Interviewer: The target is a JAB domain-containing protein, with this sequence: MWKQEAEKHFQGCKPAEGCGLLAEKDGKEFFWPCKNLASHLDVEITFAIDPLDYAACEDSGAEVLAVIHSHVEGGAEPSEADKKNCRIFMLDWYIYSIQDDNWHYMETELC

The binder is a nanobody, starting as: QVQLQESGGGLVQAGGSLRLSCAASGNISNIVYMGWYRQAPGKERELVASITSSGKTEYADSVKGRFTISRDNAKNTVYLQMNSLKPEDTAVYYCAADLFFLDDDGRPAVANGAYWGQGTQVTVSS

Co-folded model of the target and the binder:
């Protein structure tokens, strides 16, 4: 259910990577779409979640469970940057490959 | 283990000035995107001004010409100079950052927008 909403968002973000959060409120999980600020930054990165979207998710009373982003080209395997972010933020990580139409999941404890 | 500390808020008369500071400390090793946001009672947070490590700035239309963002990269501190303050500038002002860490290959690994300060109140009386 949340994966279908995430895929729709990611398709609309092309050619850029899409990003968002997996959130939970009242025992229900849902996708929280986020704006990707990467094009506005001075460094070469593929995504950066807009602080306003992250704050809005928490301000709605939801708990953030995971970070979610897409790879437009290539598979769903995490980059070294993805693995490092998983370790640093101690959040689970989901990656969707638009090219391969599949998902990769990482638990924060295994990163 | 990253901390953002705002300072410089307070009560000021319309037409007055304030200067806000936000210092980032803790386990930070890289260039940051930093910005000032505000939230007035009953409203959503909004971007006020942002600055990148190279000095590229953005401003909300409502503050252009009156507010100036700057940063000291050596201190990981950003400043917001607020001039010609109006009652509608009354809000809690927050500092936020996207922090970058280097991976083992020396490339940026972007932190998301989870790093926020606790906010500082700015009140502009008429």
């Amino acid at each position: 259910m949340w994966k279908q909403e995430a895929e729709k968002h990611f398709q609309g973000c092309k050619p850029a990577e899409g990003c968002g959060l997996l959130a939970e409120k009242d025992g229900k999980e849902f996708f929280w779409p986020c704006k990707n600020l990467a094009s506005h930054l001075d460094v070469e990165i593929t995504f950066a979640i807009d602080p306003l979207d992250y704050a809005a998710c928490e301000d709605s009373g939801a708990e953030v469970l995971a970070v979610i982003h897409s790879h437009v080209e290539g598979g769903a395997e995490p980059s070294e940057a993805d693995k490092k972010n998983c370790r640093i933020f101690m959040l689970d990580w989901y990656i969707y490959s638009i090219q391969d139409d599949n998902w990769h999941y990482m638990e924060t404890e295994l990163c | 283990q990253v901390q953002l500390q705002e300072s410089g808020g307070g009560l000021v008369q319309a037409g007055g000035s304030l200067r806000l500071s936000c210092a980032a400390s803790g386990n930070i090793s890289n260039i940051v995107y930093m910005g000032w946001y505000r939230q007035a009672p009953g409203k959503e947070r909004e971007l006020v001004a942002s600055i990148t490590s190279s000095g590229k700035t953005e401003y909300a239309d409502s503050v252009k010409g009156r507010f100036t963002i700057s940063r000291d990269n050596a201190k990981n501190t950003v400043y917001l100079q607020m001039n010609s303050l109006k009652p509608e500038d009354t809000a809690v002002y927050y500092c936020a950052a996207d922090l970058f860490f280097l991976d083992d290959d020396g490339r940026p690994a972007v932190a998301n927008g989870a790093y926020w300060g606790q906010g500082t109140q700015v009140t502009v009386s008429s």

With each chain numbered sequentially, not by an antibody scheme, where is the site?

Designer: It spans a loop around target D42 to I49 and helical surfaces bearing P51, Y54, N85 and F89. The binder's CDR1 meets target L37 and L41, CDR2 hydrogen-bonds to D42, CDR3 stretches across loop and helices, and the framework covers L52. All structures and outcomes here are computed, not measured.

Interviewer: The first trial pairs S53N in CDR2 with A111V in CDR3. Does the variant bind more tightly or more loosely than the start?

Designer: More loosely, the prediction says. Binder S53 only grazes target D42, and binder A111 grazes target N85 and F89. The variant cannot be placed reliably, so contacts don't explain the loss, and neither mutation can be singled out.

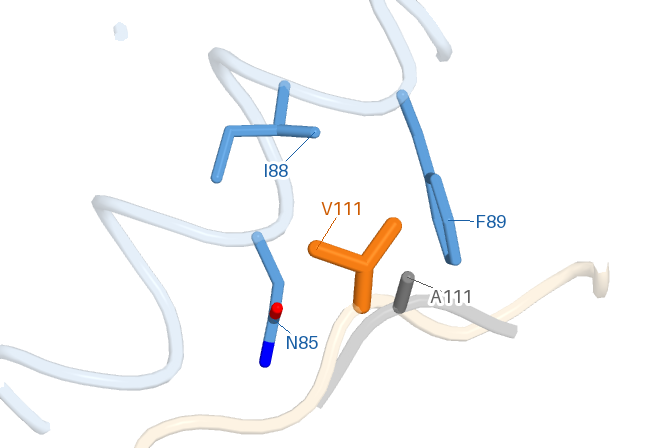
A111V beside target N85, I88 and F89, with the old side chain gray, the new one orange and target residues blue. Throughout, dashed lines are the polar contacts of just the one model drawn; some don't hold up in repeat predictions, and the text doesn't count them.

Interviewer: Relative to the running best, still the start, is A109D in CDR3 tighter or looser?

Designer: Looser, as modelled. The alanine lightly touches target A81 and N85. The variant's pose is uncertain, though a charge that close to the helix may be costly to strip of water.

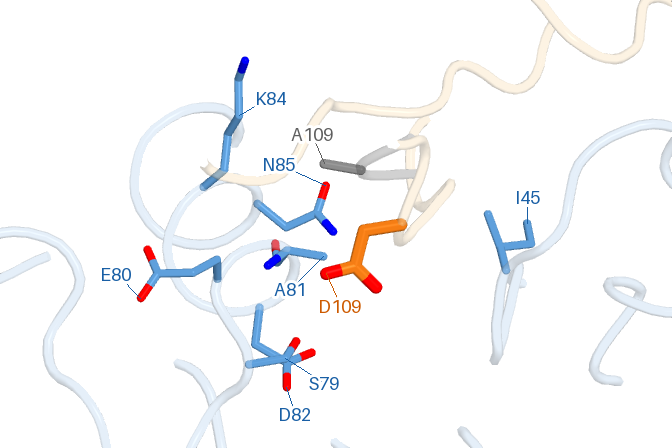
A109D laid onto the earlier pose, near target E80, A81, D82 and N85.

Interviewer: Do N112K and Y115W, both in CDR3, help or harm?

Designer: They harm predicted binding greatly. Binder N112 rests against target I49 and F89, and binder Y115 also leans on that phenylalanine. Larger side chains may not fit there, but with paired mutations and no dependable pose, that is conjecture.

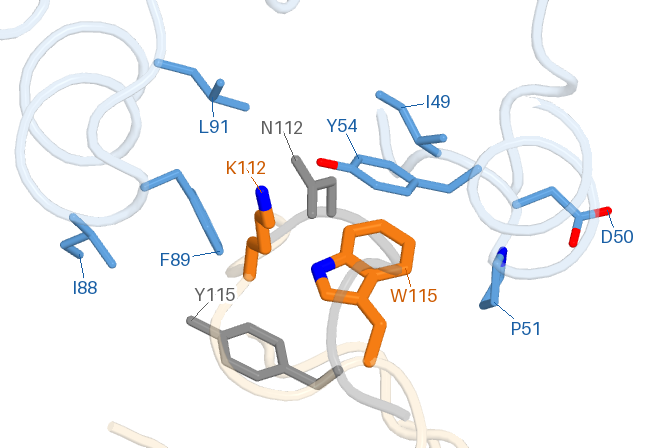
N112K and Y115W laid onto the earlier pose, near target I49, Y54 and F89.

Interviewer: Does E58N in CDR2 make it bind more tightly or more loosely?

Designer: More loosely, by prediction, so the start remains the running best. The glutamate only brushes target H40, and the variant has no reliable placement, leaving the loss unexplained.

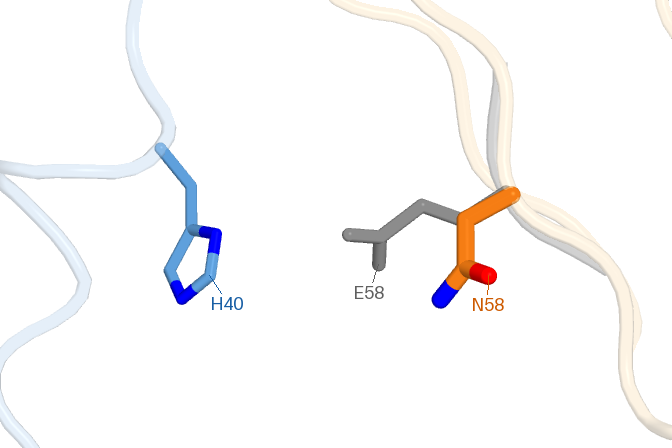
E58N laid onto the earlier pose, beside target H40.

Interviewer: Is the variant with A114P in CDR3 tighter or looser?

Designer: Tighter in the prediction, and it becomes the running best. The alanine contacts target Y54, while proline reaches I49 and P51 as well. Its ring plausibly fills this nonpolar patch while stiffening the loop. Elsewhere, binder Y37, R45 and V110 gain packing against target P51, A55 and A81, respectively.

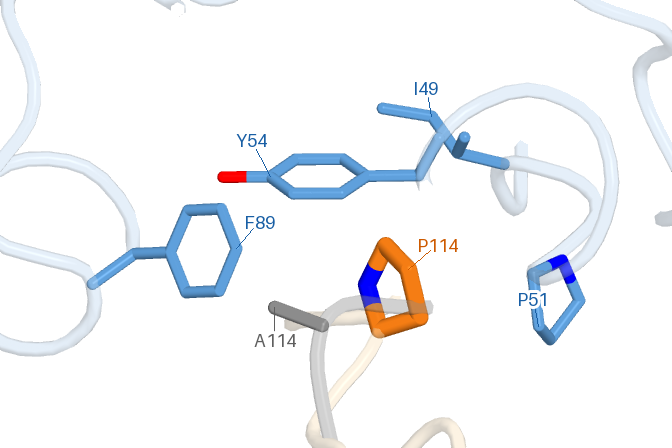
A114P among target I49, P51 and Y54.

Interviewer: Tell me plainly whether S53Y in CDR2 with F101V in CDR3 helps or harms.

Designer: The pair helps computed binding, and both are carried forward. Where serine skims target D42 and V43, tyrosine settles against V43. Binder F101 lies against target K84 and I88, whereas valine meets A81, K84 and N85, and binder N112 picks up target I88. Either mutation could supply the gain.

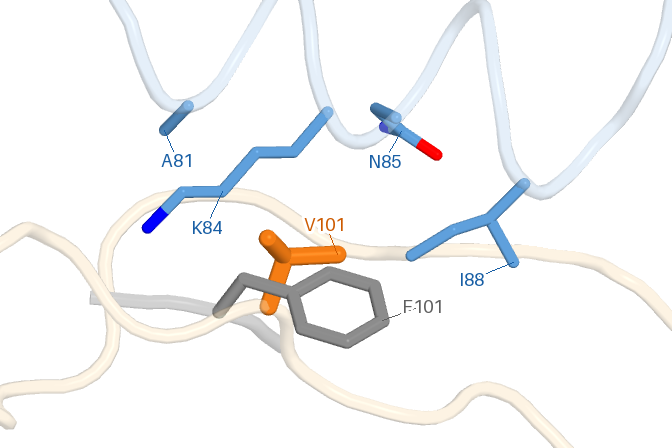
F101V beside target A81, K84, N85 and I88.

Interviewer: With Y53F and A111P, does it bind more tightly or more loosely than the running best?

Designer: Far more loosely, as predicted. Phenylalanine keeps the contact with target V43. In the running best, binder A111 makes a main-chain hydrogen bond with target F47. Proline fits against target I45, F47 and A48 but loses that bond, probably because it has no amide hydrogen to donate. The missing tyrosine hydroxyl could also matter.

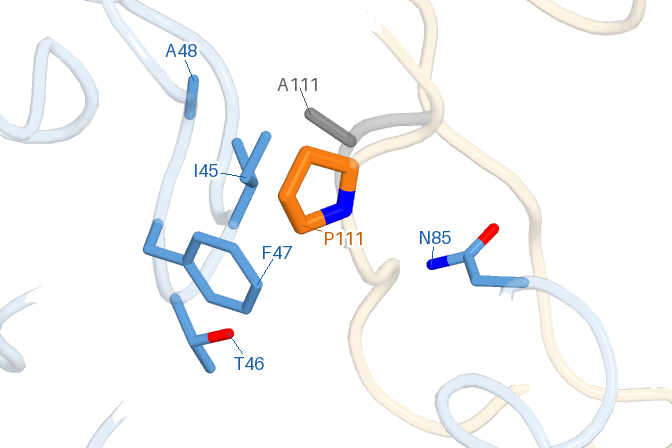
A111P among target I45, F47, A48 and N85.

Interviewer: Is V32Q in CDR1 tighter or looser?

Designer: Much looser, computationally. Glutamine touches target L41 and V43 just as valine does, but binder Y53 loses its hold on V43. A long polar side chain may suit these greasy neighbours poorly, though the contacts change little for so large a loss.

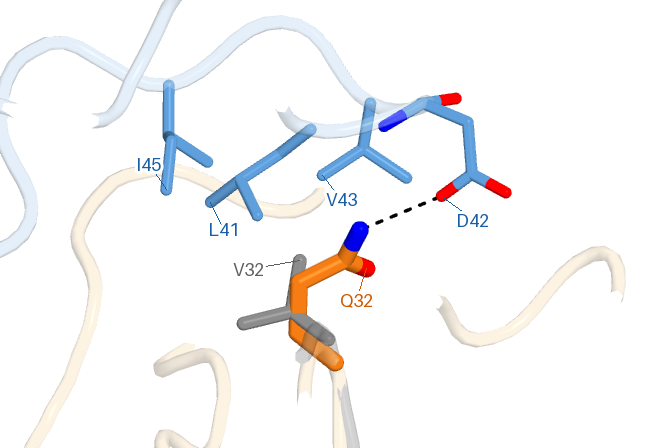
V32Q near target L41, D42 and V43.

Interviewer: Do D103G and G113L in CDR3 help or harm?

Designer: They help, by prediction, and both join the running best. Binder position 103 gives up only a faint contact with target K84. Binder G113 hardly reaches target I49 and F89, but leucine nestles among Y54, V67, F89 and W93. Binder D104 and D105 also gain salt bridges to target R87 and K84, respectively. Filling a hydrophobic pocket is an appealing explanation, although the new glycine may help by letting the loop rearrange.

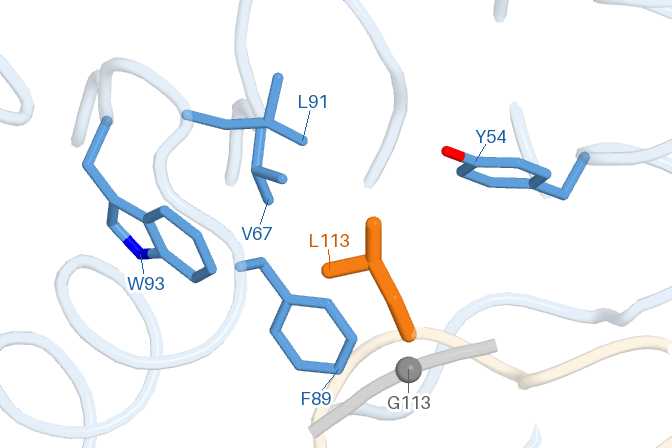
G113L among target Y54, V67, F89 and W93.

Interviewer: Do L102G and N112G in CDR3 make it bind more tightly or more loosely?

Designer: Far more loosely, in the model. Binder L102 has no lasting target contact, and its replacement just grazes target A81. Binder N112, however, now hydrogen-bonds to target F47, I49 and N85 and lies against F47, N85 and W93. Glycine there merely brushes F47 and I49. Losing that network is a likely cause, but this pair doesn't isolate it.

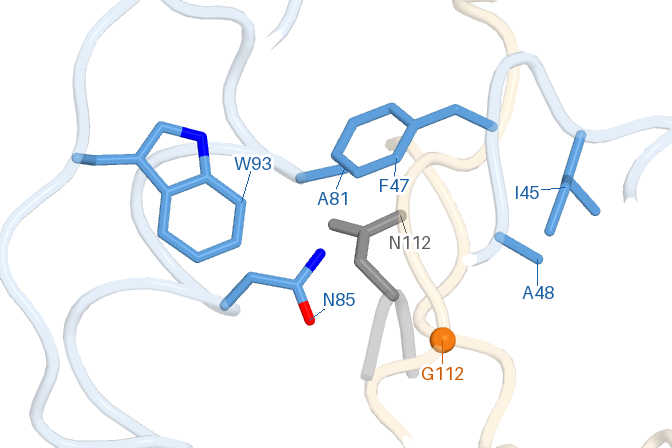
N112G near target F47, N85 and W93.

Interviewer: Is the CDR3 pair F100E and L113I tighter or looser?

Designer: Neither; predicted affinity roughly matches the running best, which stays. Isoleucine keeps leucine's contacts with target Y54, V67, F89 and W93, suggesting that the pocket accepts either shape. Glutamate drops phenylalanine's contact with target V43, and binder Y53 leaves V43 too, with no evident net cost.

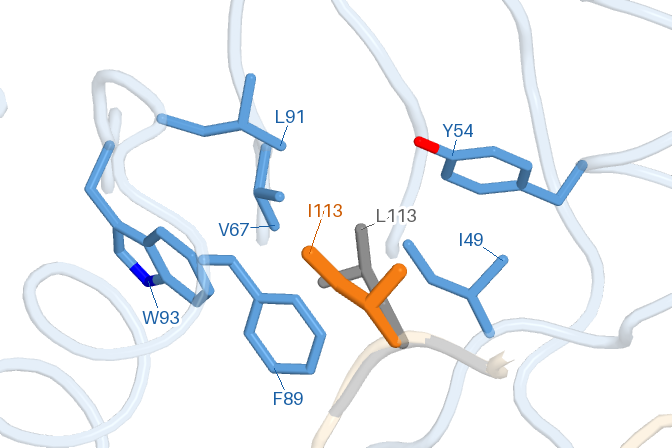
L113I among target Y54, V67, F89 and W93.

Interviewer: Does D104S in CDR3 help or harm?

Designer: It harms modelled binding severely. Aspartate forms a salt bridge with target R87, while the uncharged serine only skims target Y54. The whole pose shifts, and binder Y33, S54 and P114 lose contacts with target L37, D42 and I49, respectively. The charge pair may therefore help hold the binder in register.

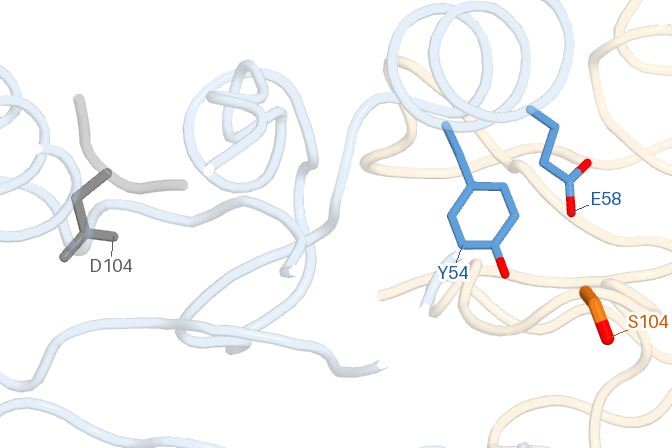
D104S near target Y54 and E58, with the old binder laid onto the new pose.

Interviewer: Does the A111G variant bind more tightly or more loosely?

Designer: More loosely, according to the prediction. Alanine now sits against target F89, whereas glycine has only glancing contact with I45, N85 and F89. Binder P114 also parts from target I49. The methyl group probably provides both packing and some restraint on the loop.

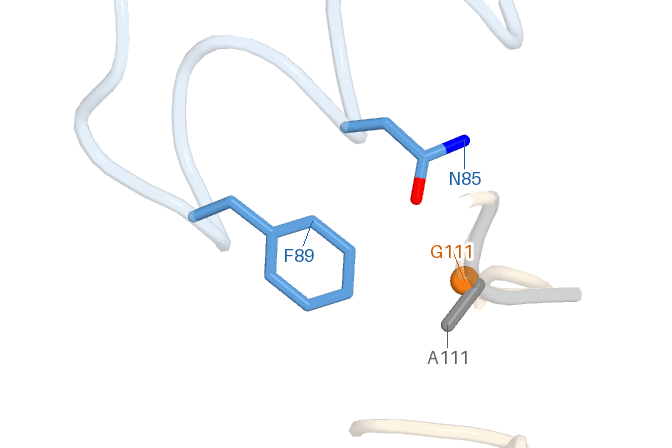
A111G beside target N85 and F89.

Interviewer: Relative to the running best, is V32E with N112G tighter or looser?

Designer: Far looser, as computed. Glutamate keeps valine's contacts with target L41 and V43 and hydrogen-bonds to the backbone of D42, but brings its negative charge close to that aspartate. Glycine bonds through its main chain to target F47 and I49 while losing N85 and W93. The salt bridges from binder D104 and D105 disappear too. Both mutations may contribute.

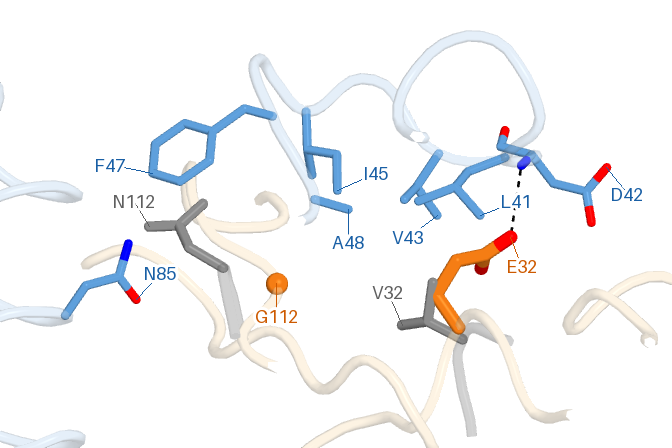
N112G and V32E with target L41, D42, V43, F47 and N85.

Interviewer: Plainly, does combining A111G and N112G help or harm?

Designer: It is predicted to do great harm. The glycines make backbone hydrogen bonds with target N85, F47 and I49, but the original side chains' packing is gone. Binder D104 and D105 lose their salt bridges, and D104 ends up near the like-charged target E80. Adjacent glycines may leave the loop too flexible.

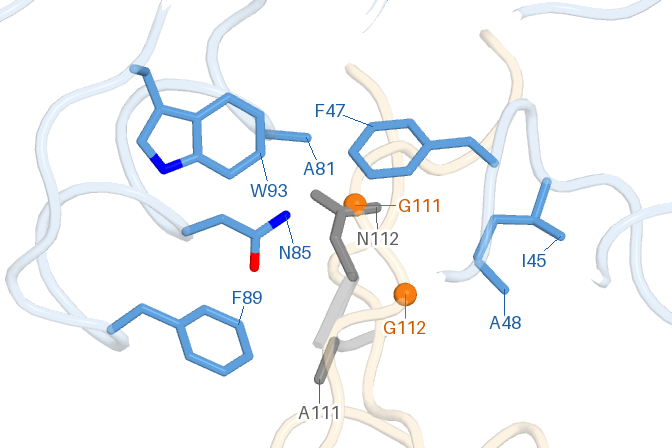
N112G and A111G near target F47, N85, F89 and W93.

Interviewer: With N112G alone, does it bind more tightly or more loosely?

Designer: Much more loosely, the model says. Of asparagine's contacts, only the main-chain bond with target I49 survives, while those with F47, N85 and W93 vanish. This mutation is thus enough for a large predicted loss. I infer that the side-chain amide, which can both donate and accept hydrogen bonds, fastens CDR3 between the target's loop and helix.

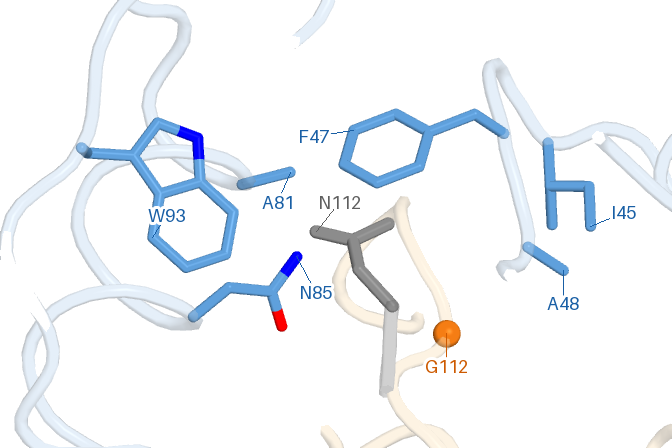
N112G beside target F47, A48, N85 and W93.

Interviewer: Is K56R in CDR2 tighter or looser?

Designer: Neither; expected affinity is about the same, and the running best keeps its lysine. That lysine scarcely reaches target H40, while arginine hydrogen-bonds to the H40 backbone and forms a salt bridge with target D42. However, binder S54 loses its backbone bond to D42, so the gain and loss may cancel.

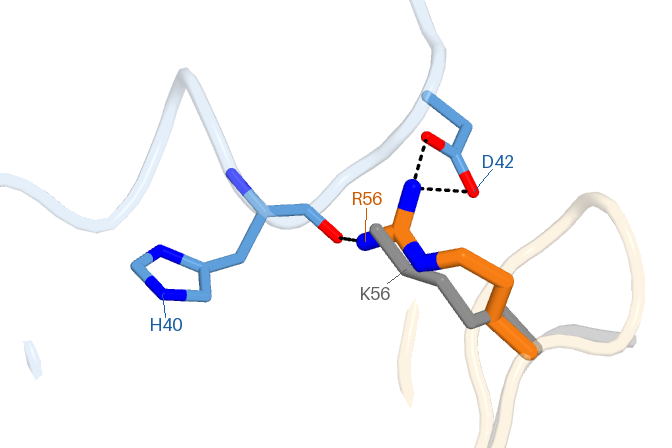
K56R beside target H40 and D42.

Interviewer: Do L99V and N112G, both in CDR3, help or harm?

Designer: They harm predicted binding badly. Neither leucine nor valine at binder position 99 holds a stable contact with the target. Glycine makes main-chain bonds with target F47 and I49 but again loses N85 and W93. Binder D104 also separates from target R87, and binder V110 from target V43 and I45. Since N112G alone is so costly, this says little about L99V.

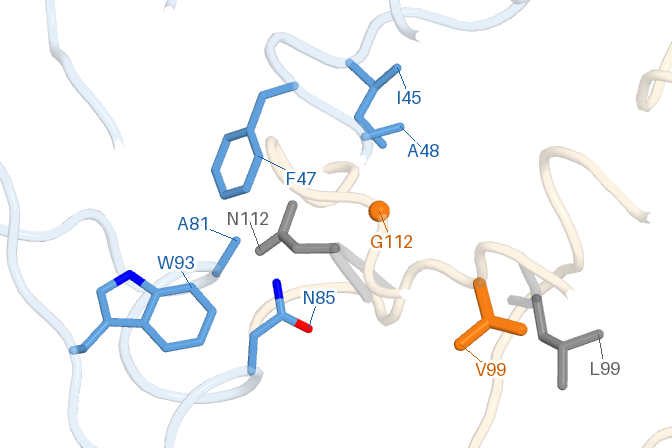
N112G and L99V with target I45, F47, N85 and W93.

Interviewer: Which design is best overall?

Designer: The one carrying S53Y, F101V, D103G, G113L and A114P. It is predicted to bind far better than the start, with a confidently modelled interface. Its sequence is: QVQLQESGGGLVQAGGSLRLSCAASGNISNIVYMGWYRQAPGKERELVASITYSGKTEYADSVKGRFTISRDNAKNTVYLQMNSLKPEDTAVYYCAADLFVLGDDGRPAVANLPYWGQGTQVTVSS

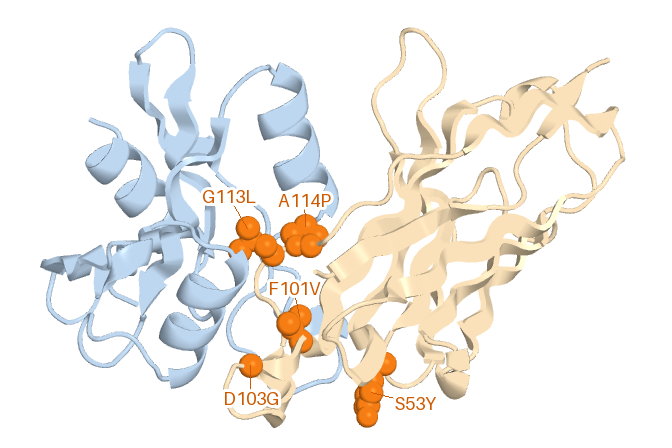
The final complex, with the target pale blue, the binder pale orange and side chains that differ from the start as orange spheres.

Interviewer: What does this target want from a binder?

Designer: The predictions favor a CDR3 that combines polar anchors with nonpolar packing. Single mutations support asparagine at binder 112, bonding to target F47, I49 and N85; aspartate at 104, facing target R87; alanine at 111, against target F89; and proline at 114, over target I49, P51 and Y54. Evidence from paired mutations also favors leucine or isoleucine at binder 113, in the pocket lined by target Y54, V67, F89 and W93.

Outside CDR3, the favored design keeps a compact hydrophobic valine at binder 32 against target L41 and V43, CDR2 hydrogen bonds to target D42, and framework packing over target P51 and L52.

The predictions argue against glycine at binder 111 or 112, glutamine at 32 and serine at 104, and, on the starting design, aspartate at 109 or asparagine at 58. Proline at 111 and glutamate at 32 are suspect, though they appear only in pairs. An added salt bridge need not improve predicted binding when an existing hydrogen bond is lost in exchange.